# Shaping a nanobody against a Photobacterium leucine-rich repeat protein

A phenylalanine lies amid leucine and isoleucine side chains on one face of this target, with polar loop residues close by. The target is a leucine-rich repeat protein from Photobacterium, possibly a single domain of it, and the binder is a nanobody of 116 residues. Every structure and binding change described here was predicted by computer, and none was measured.

Target sequence: MLRASFLITPLFFTCLHAYAGTDGFVYSKNPDGSENKNIIVDYIGKKKQVIIPNSVTKIGEGAFLGNDLTSITIPNSVTNIGGYAFSKNNLT

Starting nanobody: EVQLVESGGGLVQAGGSLRLSCAASGSTSNSYGMGWYRQAPGKQRVVVASIFDDGITVYSNSVKGRFTISRDNAKNTVYLQMNSLKPEDTAVYYCWLQDRYSKDYWGQGTQVTVSS

The predicted pose of the binder on its target:
Amino acid sequence: MLRASFLITPLFFTCLHAYAGTDGFVYSKNPDGSENKNIIVDYIGKKKQVIIPNSVTKIGEGAFLGNDLTSITIPNSVTNIGGYAFSKNNLT
Amino acid sequence: EVQLVESGGGLVQAGGSLRLSCAASGSTSNSYGMGWYRQAPGKQRVVVASIFDDGITVYSNSVKGRFTISRDNAKNTVYLQMNSLKPEDTAVYYCWLQDRYSKDYWGQGTQVTVSS
Repeated sequence: MLRASFLITPLFFTCLHAYAGTDGFVYSKNPDGSENKNIIVDYIGKKKQVIIPNSVTKIGEGAFLGNDLTSITIPNSVTNIGGYAFSKNNLT
Repeated sequence: EVQLVESGGGLVQAGGSLRLSCAASGSTSNSYGMGWYRQAPGKQRVVVASIFDDGITVYSNSVKGRFTISRDNAKNTVYLQMNSLKPEDTAVYYCWLQDRYSKDYWGQGTQVTVSS
């Protein structure tokens, strides 16, 4: 959330903010609070060439916004790319 | 309002190539991205390849290395070069445009049939 990471020293949970998903993928949550791995809503990884997991069917609005990406490989199950999902990846 | 017109579909033997074109007209100066989806009989329409205003390209894993998307911004036209075609590439290919207000526009589709 939050993130003023300012207080979050490397010894805090906030330094583990990047552990959502193996390669920095952040998924939406089901109503019961569990992850819905069919929908990516954010990316906090550092790779420039990204391969999206096979479970994904939707890429959420702004999911990869502002992440220096050069290419993305998606599974053949993706049916929807949300608005601005890949915007601002080549330094505007 | 945006209109999308696809061309370049047809029948081709496995291993062959086709080049799809999609010309956008109307209020297209605000486009954020363009690309191609496809729909095989009885299946959902899925992303094939897309290209965005910042140059990033997105490919389905089933086509990466075989298909190449490109865009001519002066002509508001997106192209899909399809090489090493396989029977499983058989589908109706739809041009897609997303404007800067996140609205999606779709072409009427062009049939691609790859015979073995």

Numbering runs sequentially along each chain, without an antibody numbering scheme.

In the starting model, the binder's CDR2 covered the target's Phe86 and its neighbours Leu69, Ile72, Ile74 and Ile81. The binder's Val47, Tyr59 and Asn61 formed backbone-to-backbone hydrogen bonds with the target, while CDR1 and CDR3 reached the target's Tyr84. Each candidate was made from, and compared with, the best design so far, called the parent.

## 1. F52H

F52H, in CDR2, brought a large predicted gain. Histidine rested against the target's Ile81 and Phe86, just as phenylalanine had. Nearby, the binder's Asp53 gained a hydrogen bond to the target's Ser87 and its Asp54 met the target's Asn89, although its Arg100 lost a backbone bond to the target's Tyr84. A smaller, more polar ring may have let the loop settle closer while preserving the packing. This candidate became the parent.

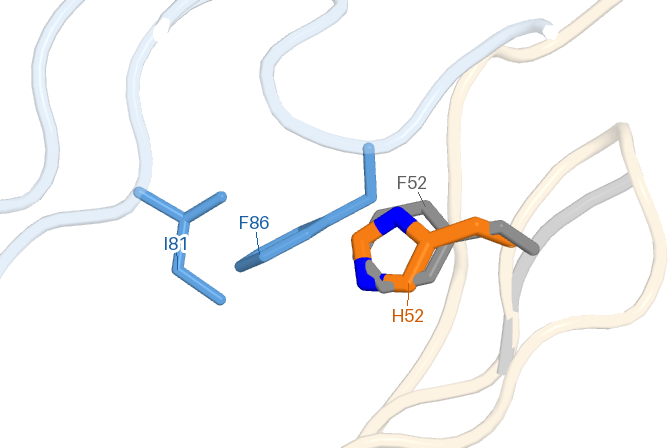
F52H beside the target's Ile81 and Phe86, with the old side chain in gray, the new one in orange and target residues in blue. Only one of the repeated predictions is pictured each time, with dashes for its possible hydrogen bonds; the text follows the consensus of the predictions, so the two can differ.

## 2. I56L, Y59W and W96I

With I56L and Y59W in CDR2 and W96I in CDR3, the candidate underperformed badly in silico. In the parent, Ile56 had lain along target residues Leu69 to Ile72, Tyr59 had paired its backbone with Ile72 and Ile74, and Trp96 had touched Ile81. The candidate could not be placed reliably on the target, so the damage could not be traced to any one change. The parent was kept.

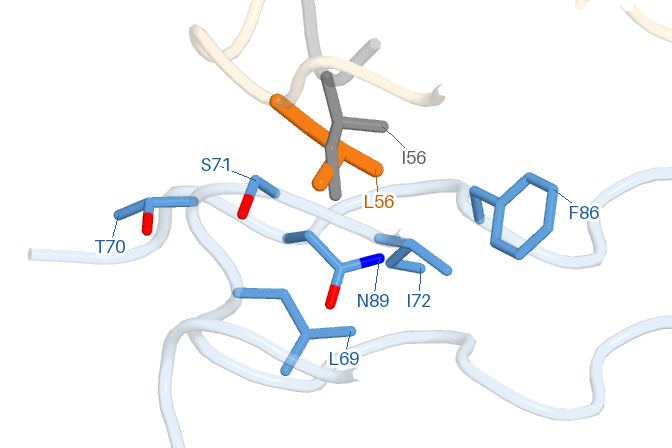
I56L with the target's Leu69 to Ile72, Phe86 and Asn89.

## 3. K103R

K103R left predicted binding essentially unchanged. Neither lysine nor arginine at this CDR3 position made lasting contact with the target, and both carry a positive charge, so the swap presumably altered little that the target could sense. It was not adopted.

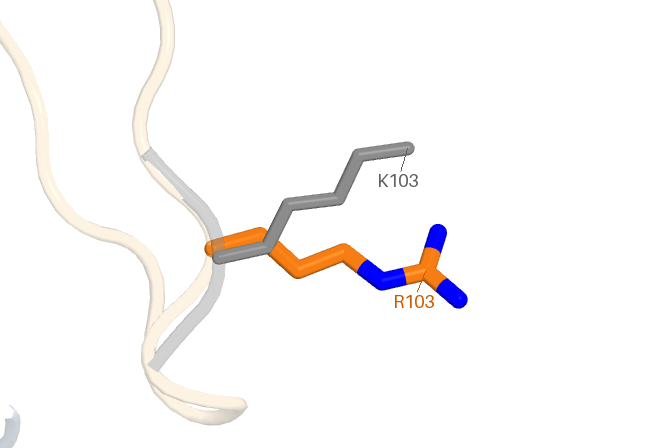
K103R, with no target residue near enough to be drawn.

## 4. D54F

The modelled interface deteriorated sharply with D54F in CDR2. Aspartate had nestled against the target's Ser87, Asn89 and Asn90, hydrogen bonding to the backbone of Lys88 and Asn89. Phenylalanine touched only Lys88, and the binder's Trp96 lost contact with the target's Ile81. A bulky nonpolar ring probably fits poorly against this polar loop. The parent stayed.

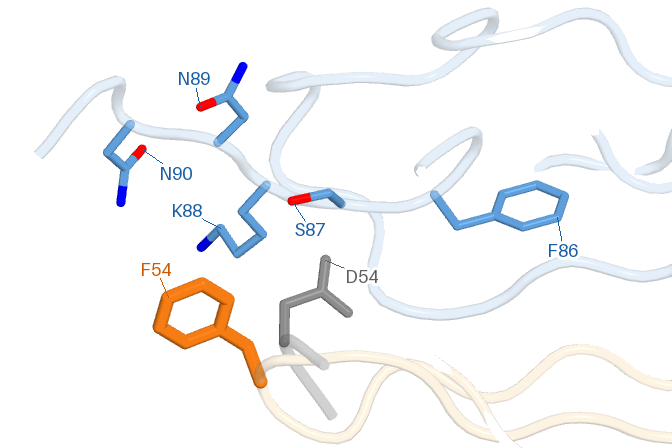
D54F beside target residues Phe86 to Asn90.

## 5. Y32T

Y32T, in CDR1, came out level with the parent in the prediction. Threonine still touched the target's Tyr84, suggesting that this contact did not require an aromatic partner. The binder's Arg100 regained its backbone bond to Tyr84 while its Gln98 lost a bond there, and Asp53 and Asp54 gave up some packing. The change was set aside.

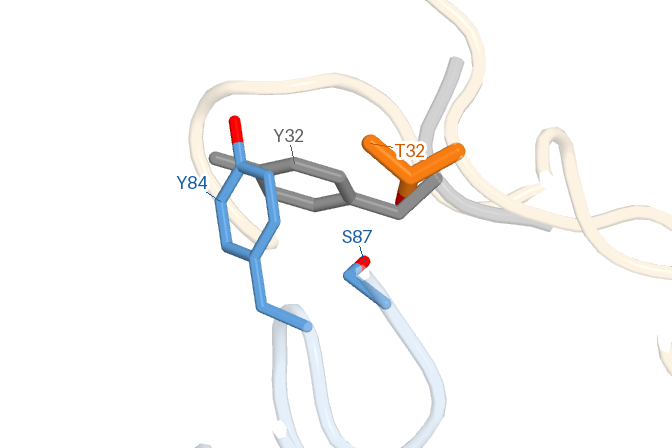
Y32T near the target's Tyr84 and Ser87.

## 6. D54G, I56L and K103R

Combining D54G, I56L and K103R produced a clear predicted gain. Gly54 gave up the aspartate's hydrogen bonds and only grazed the target's Asn89 and Asn90. Leu56 kept contact with the target's Leu69, Thr70 and Ser71, and exchanged Ile72 for Phe86 and Asn89. Arg103 remained away from the interface.

Since K103R alone had been neutral, the CDR2 pair is the likelier source, though its members cannot be separated. Glycine may have freed the loop and helped leucine reach the hydrophobic patch. The result also suggests that D54F suffered more from added bulk than from lost hydrogen bonds. All three changes passed into the new parent.

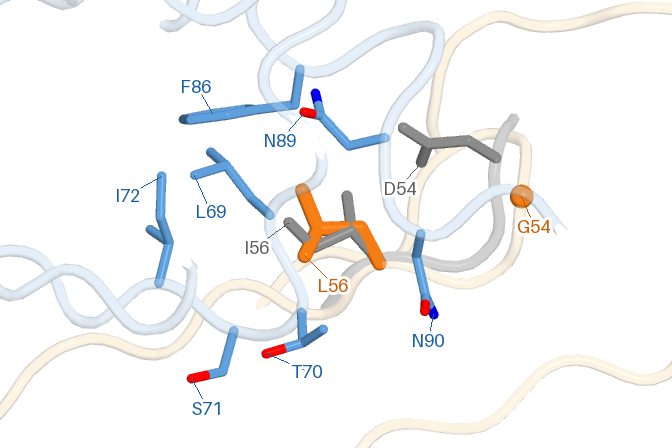
I56L and D54G with the target's Leu69 to Ile72, Phe86, Asn89 and Asn90.

## 7. L56Y and S102G

L56Y in CDR2 and S102G in CDR3 put the candidate far behind in the prediction. Leu56 had bridged the target's Leu69 and Phe86, whereas Ser102 had only brushed its Gly83 and Tyr84. No trustworthy binding arrangement emerged. Tyrosine may be too large for the leucine's place, but added flexibility in CDR3 could also have contributed. Neither change was retained.

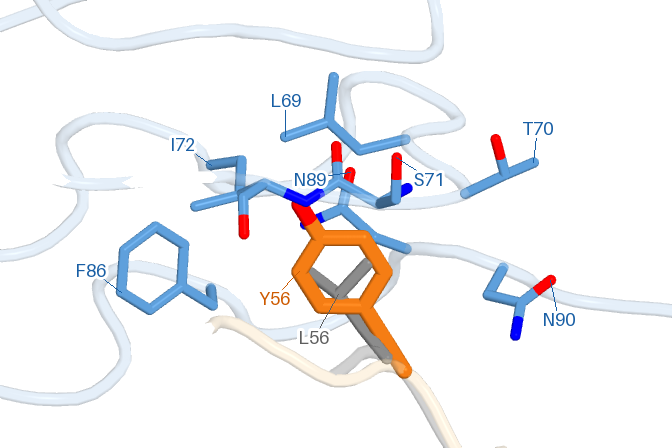
L56Y laid onto the parent's pose, among target residues including Leu69, Ile72, Phe86 and Asn89.

## 8. V58I and S102E

A large predicted loss followed V58I in CDR2 and S102E in CDR3. Val58 had touched the target's Ile72, Ile74 and Phe86; isoleucine, despite being larger, lost Ile72. Glu102 lay against the target's Tyr84 but brought its negative charge close to the target's Glu61. New hydrogen bonds formed elsewhere, yet the binder's Val46 and Val47 came away from the target's Val78. Crowding and charge repulsion are both plausible causes. The parent stood.

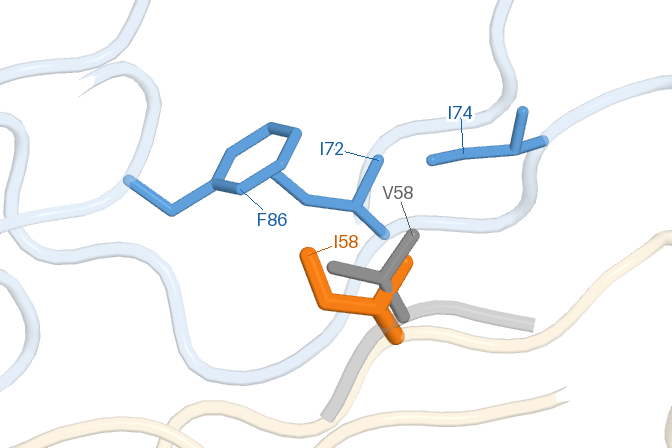
V58I facing the target's Ile72, Ile74 and Phe86.

## 9. S102N

S102N made no appreciable difference in silico. Asparagine sat more closely against the target's Gly83 and Tyr84 than serine had, and hydrogen bonded to its Glu61. A bond at the rim of an interface often gains little because it replaces bonds to water, which may explain the result. The parent kept its serine.

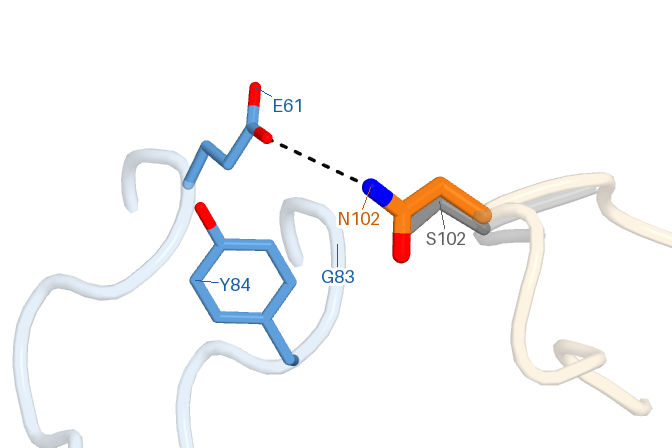
S102N near the target's Glu61, Gly83 and Tyr84.

## 10. S50L

With S50L in CDR2, the candidate underperformed by a wide margin in silico. Serine had lightly touched the target's Ile81, and leucine made only glancing contact with Phe86. The binder's Asp53 lost its hold on the target's Ser87, and its Val47 lost packing against Val78, despite new bonds to Asn76 elsewhere. The larger side chain probably displaced the binder instead of filling a cavity. It was dropped.

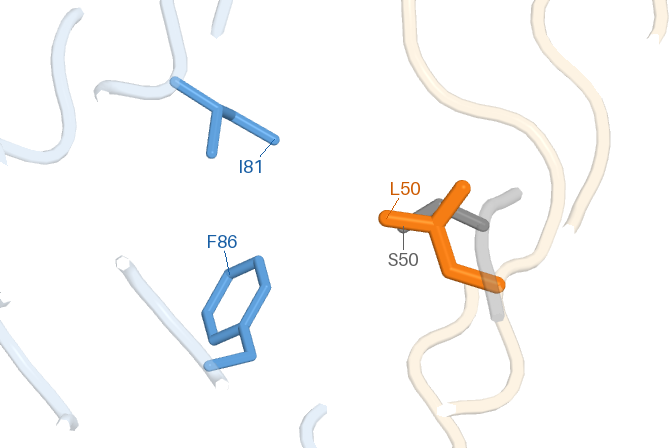
S50L beside the target's Ile81 and Phe86.

## 11. G55T, Y59H and S102N

The modelled interface deteriorated with G55T and Y59H in CDR2 together with S102N. Thr55 hydrogen bonded to the target's Asn90, which glycine had only skimmed. His59 preserved the backbone pairing with the target's Ile72 and Ile74, and Asn102 again met its Gly83 and Tyr84. However, the binder's Val58 lost the target's Ile72, and its Val46 lost Val78. S102N had been neutral alone, so suspicion falls on the CDR2 changes, which may have disturbed nearby packing. The parent was unchanged.

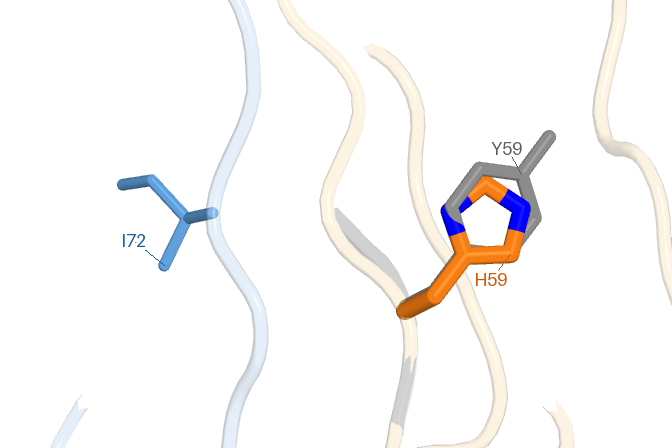
Y59H next to the target's Ile72.

## 12. V58F

V58F caused a steep predicted loss. Valine had fitted among the target's Ile72, Ile74 and Phe86, but with phenylalanine no dependable complex was obtained. This CDR2 position adjoins the paired backbones, which probably leave too little room for a ring. Valine stayed.

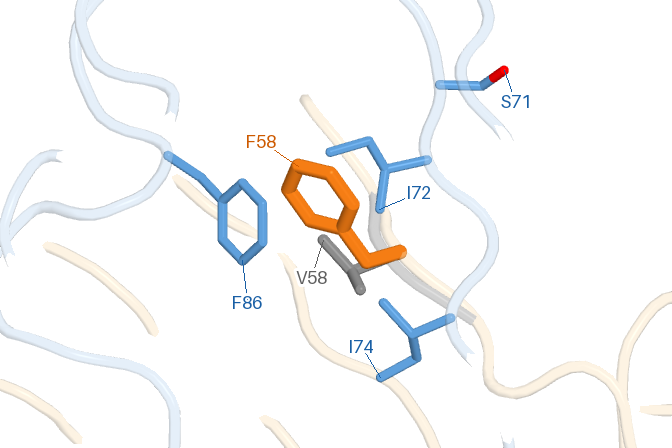
V58F laid onto the parent's pose, with the target's Ser71, Ile72, Ile74 and Phe86.

## 13. S29V and Y32T

The CDR1 pair S29V and Y32T clearly outperformed the parent in silico. Position 29 made no persistent target contact before or after, and Thr32 kept the contact with the target's Tyr84. As in candidate 5, the binder's Arg100 gained a backbone bond to Tyr84 while its Gln98 lost a bond there. The contacts do not explain the gain. Y32T had been neutral on an earlier parent, so S29V or the combination may have acted through loop shape. Both were carried forward.

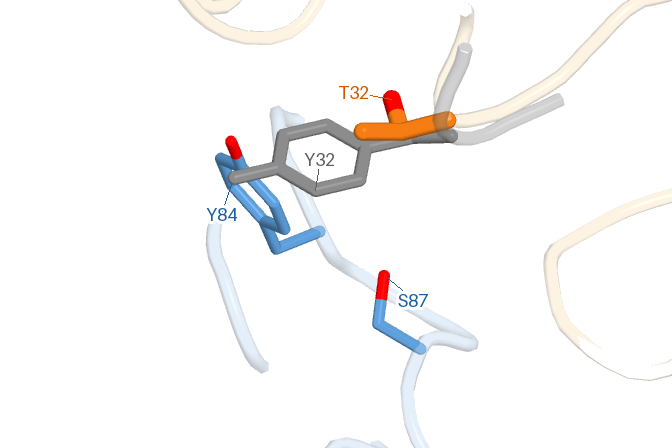
Y32T with the target's Tyr84 and Ser87.

## 14. L56M, T57H and W96V

L56M and T57H in CDR2, with W96V in CDR3, came out far behind in the prediction. Met56 retained the target's Leu69 and Phe86 but traded Thr70, Asn89 and Asn90 for Ser71 and Ile72. His57, like threonine, had little contact. Val96 no longer reached the target's Ile81. Losing the tryptophan's packing is a plausible cause, consistent with candidate 2, although neither candidate isolated it. The parent was retained.

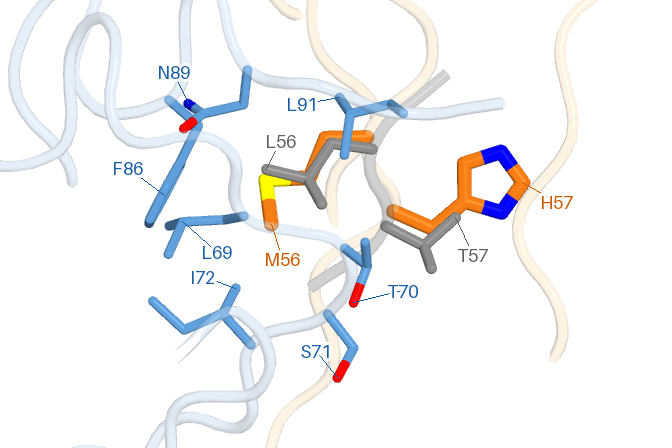
L56M and T57H among target residues including Leu69, Ser71, Ile72 and Phe86.

## 15. S50G and L56R

Two CDR2 changes, S50G and L56R, gave a severe predicted loss. Ser50 had sat close to the target's Ile81, and Leu56 had covered its Leu69 and Phe86. The candidate's position on the target was too uncertain to read new contacts. Arginine may have forced a charge onto a nonpolar patch, and glycine may have loosened the binder's strand. Both were discarded.

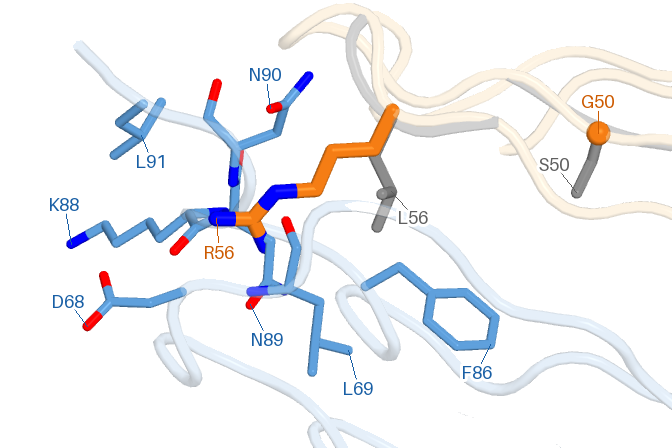
L56R and S50G laid onto the parent's pose, near target residues including Asp68, Leu69, Phe86 and Asn89.

## 16. V58T

The modelled interface deteriorated greatly with V58T in CDR2. Threonine touched the same target residues as valine: Ile72, Ile74 and Phe86. The binder's Asn61 and Ser62 gained bonds to the target's Asn76, while its Lys64 lost packing on Thr73. Threonine resembles valine in shape but replaces a methyl with a hydroxyl, so the likely cost was burying a polar group among hydrophobic side chains. The parent remained.

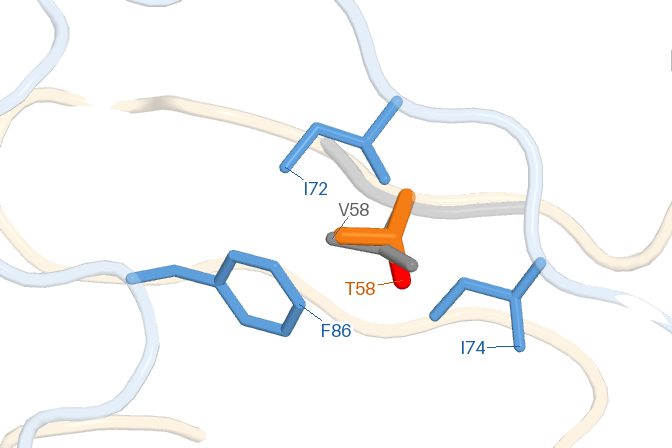
V58T against the target's Ile72, Ile74 and Phe86.

## The resulting design

Candidate 13 was the best overall, carrying S29V, Y32T, F52H, D54G, I56L and K103R. It came out far ahead of the starting nanobody in the prediction, with a confidently modelled interface.

Final nanobody: EVQLVESGGGLVQAGGSLRLSCAASGSTVNSTGMGWYRQAPGKQRVVVASIHDGGLTVYSNSVKGRFTISRDNAKNTVYLQMNSLKPEDTAVYYCWLQDRYSRDYWGQGTQVTVSS

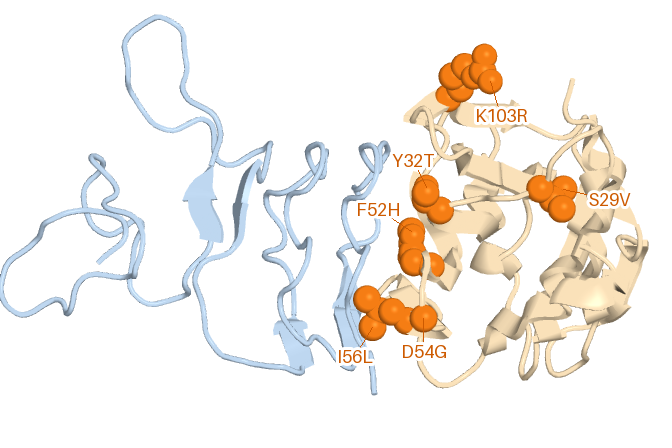
The final complex, with the target in pale blue, the binder in pale orange and side chains that differ from the start as orange spheres.

## What this target wants from a binder

The predictions favor closely fitted cover for the target's Phe86 and its aliphatic neighbours. Binder position 58 called for a small nonpolar side chain, with valine preferred to both phenylalanine and threonine. Histidine at 52 gave the only gain attributable to a single change. Leucine at 56 and tryptophan at 96, against the target's Ile81, are worth keeping, though their replacements were tested only in combinations.

The favored models also preserve backbone pairing from the binder's Val47, Tyr59 and Asn61 to the target's Val78, Ile72 and Ile74. Beside the target's polar loop, they suit a small residue at binder position 54 and retain Asp53's bond to Ser87. Binder positions 32, 102 and 103 tolerated some substitutions.

The predictions argue against bulk at binder positions 50, 54 and 58, against polarity at 58 and, more tentatively, against a negative charge near the target's Glu61. Extra hydrogen bonds at the rim did not make up for a poorer modelled fit at the hydrophobic centre.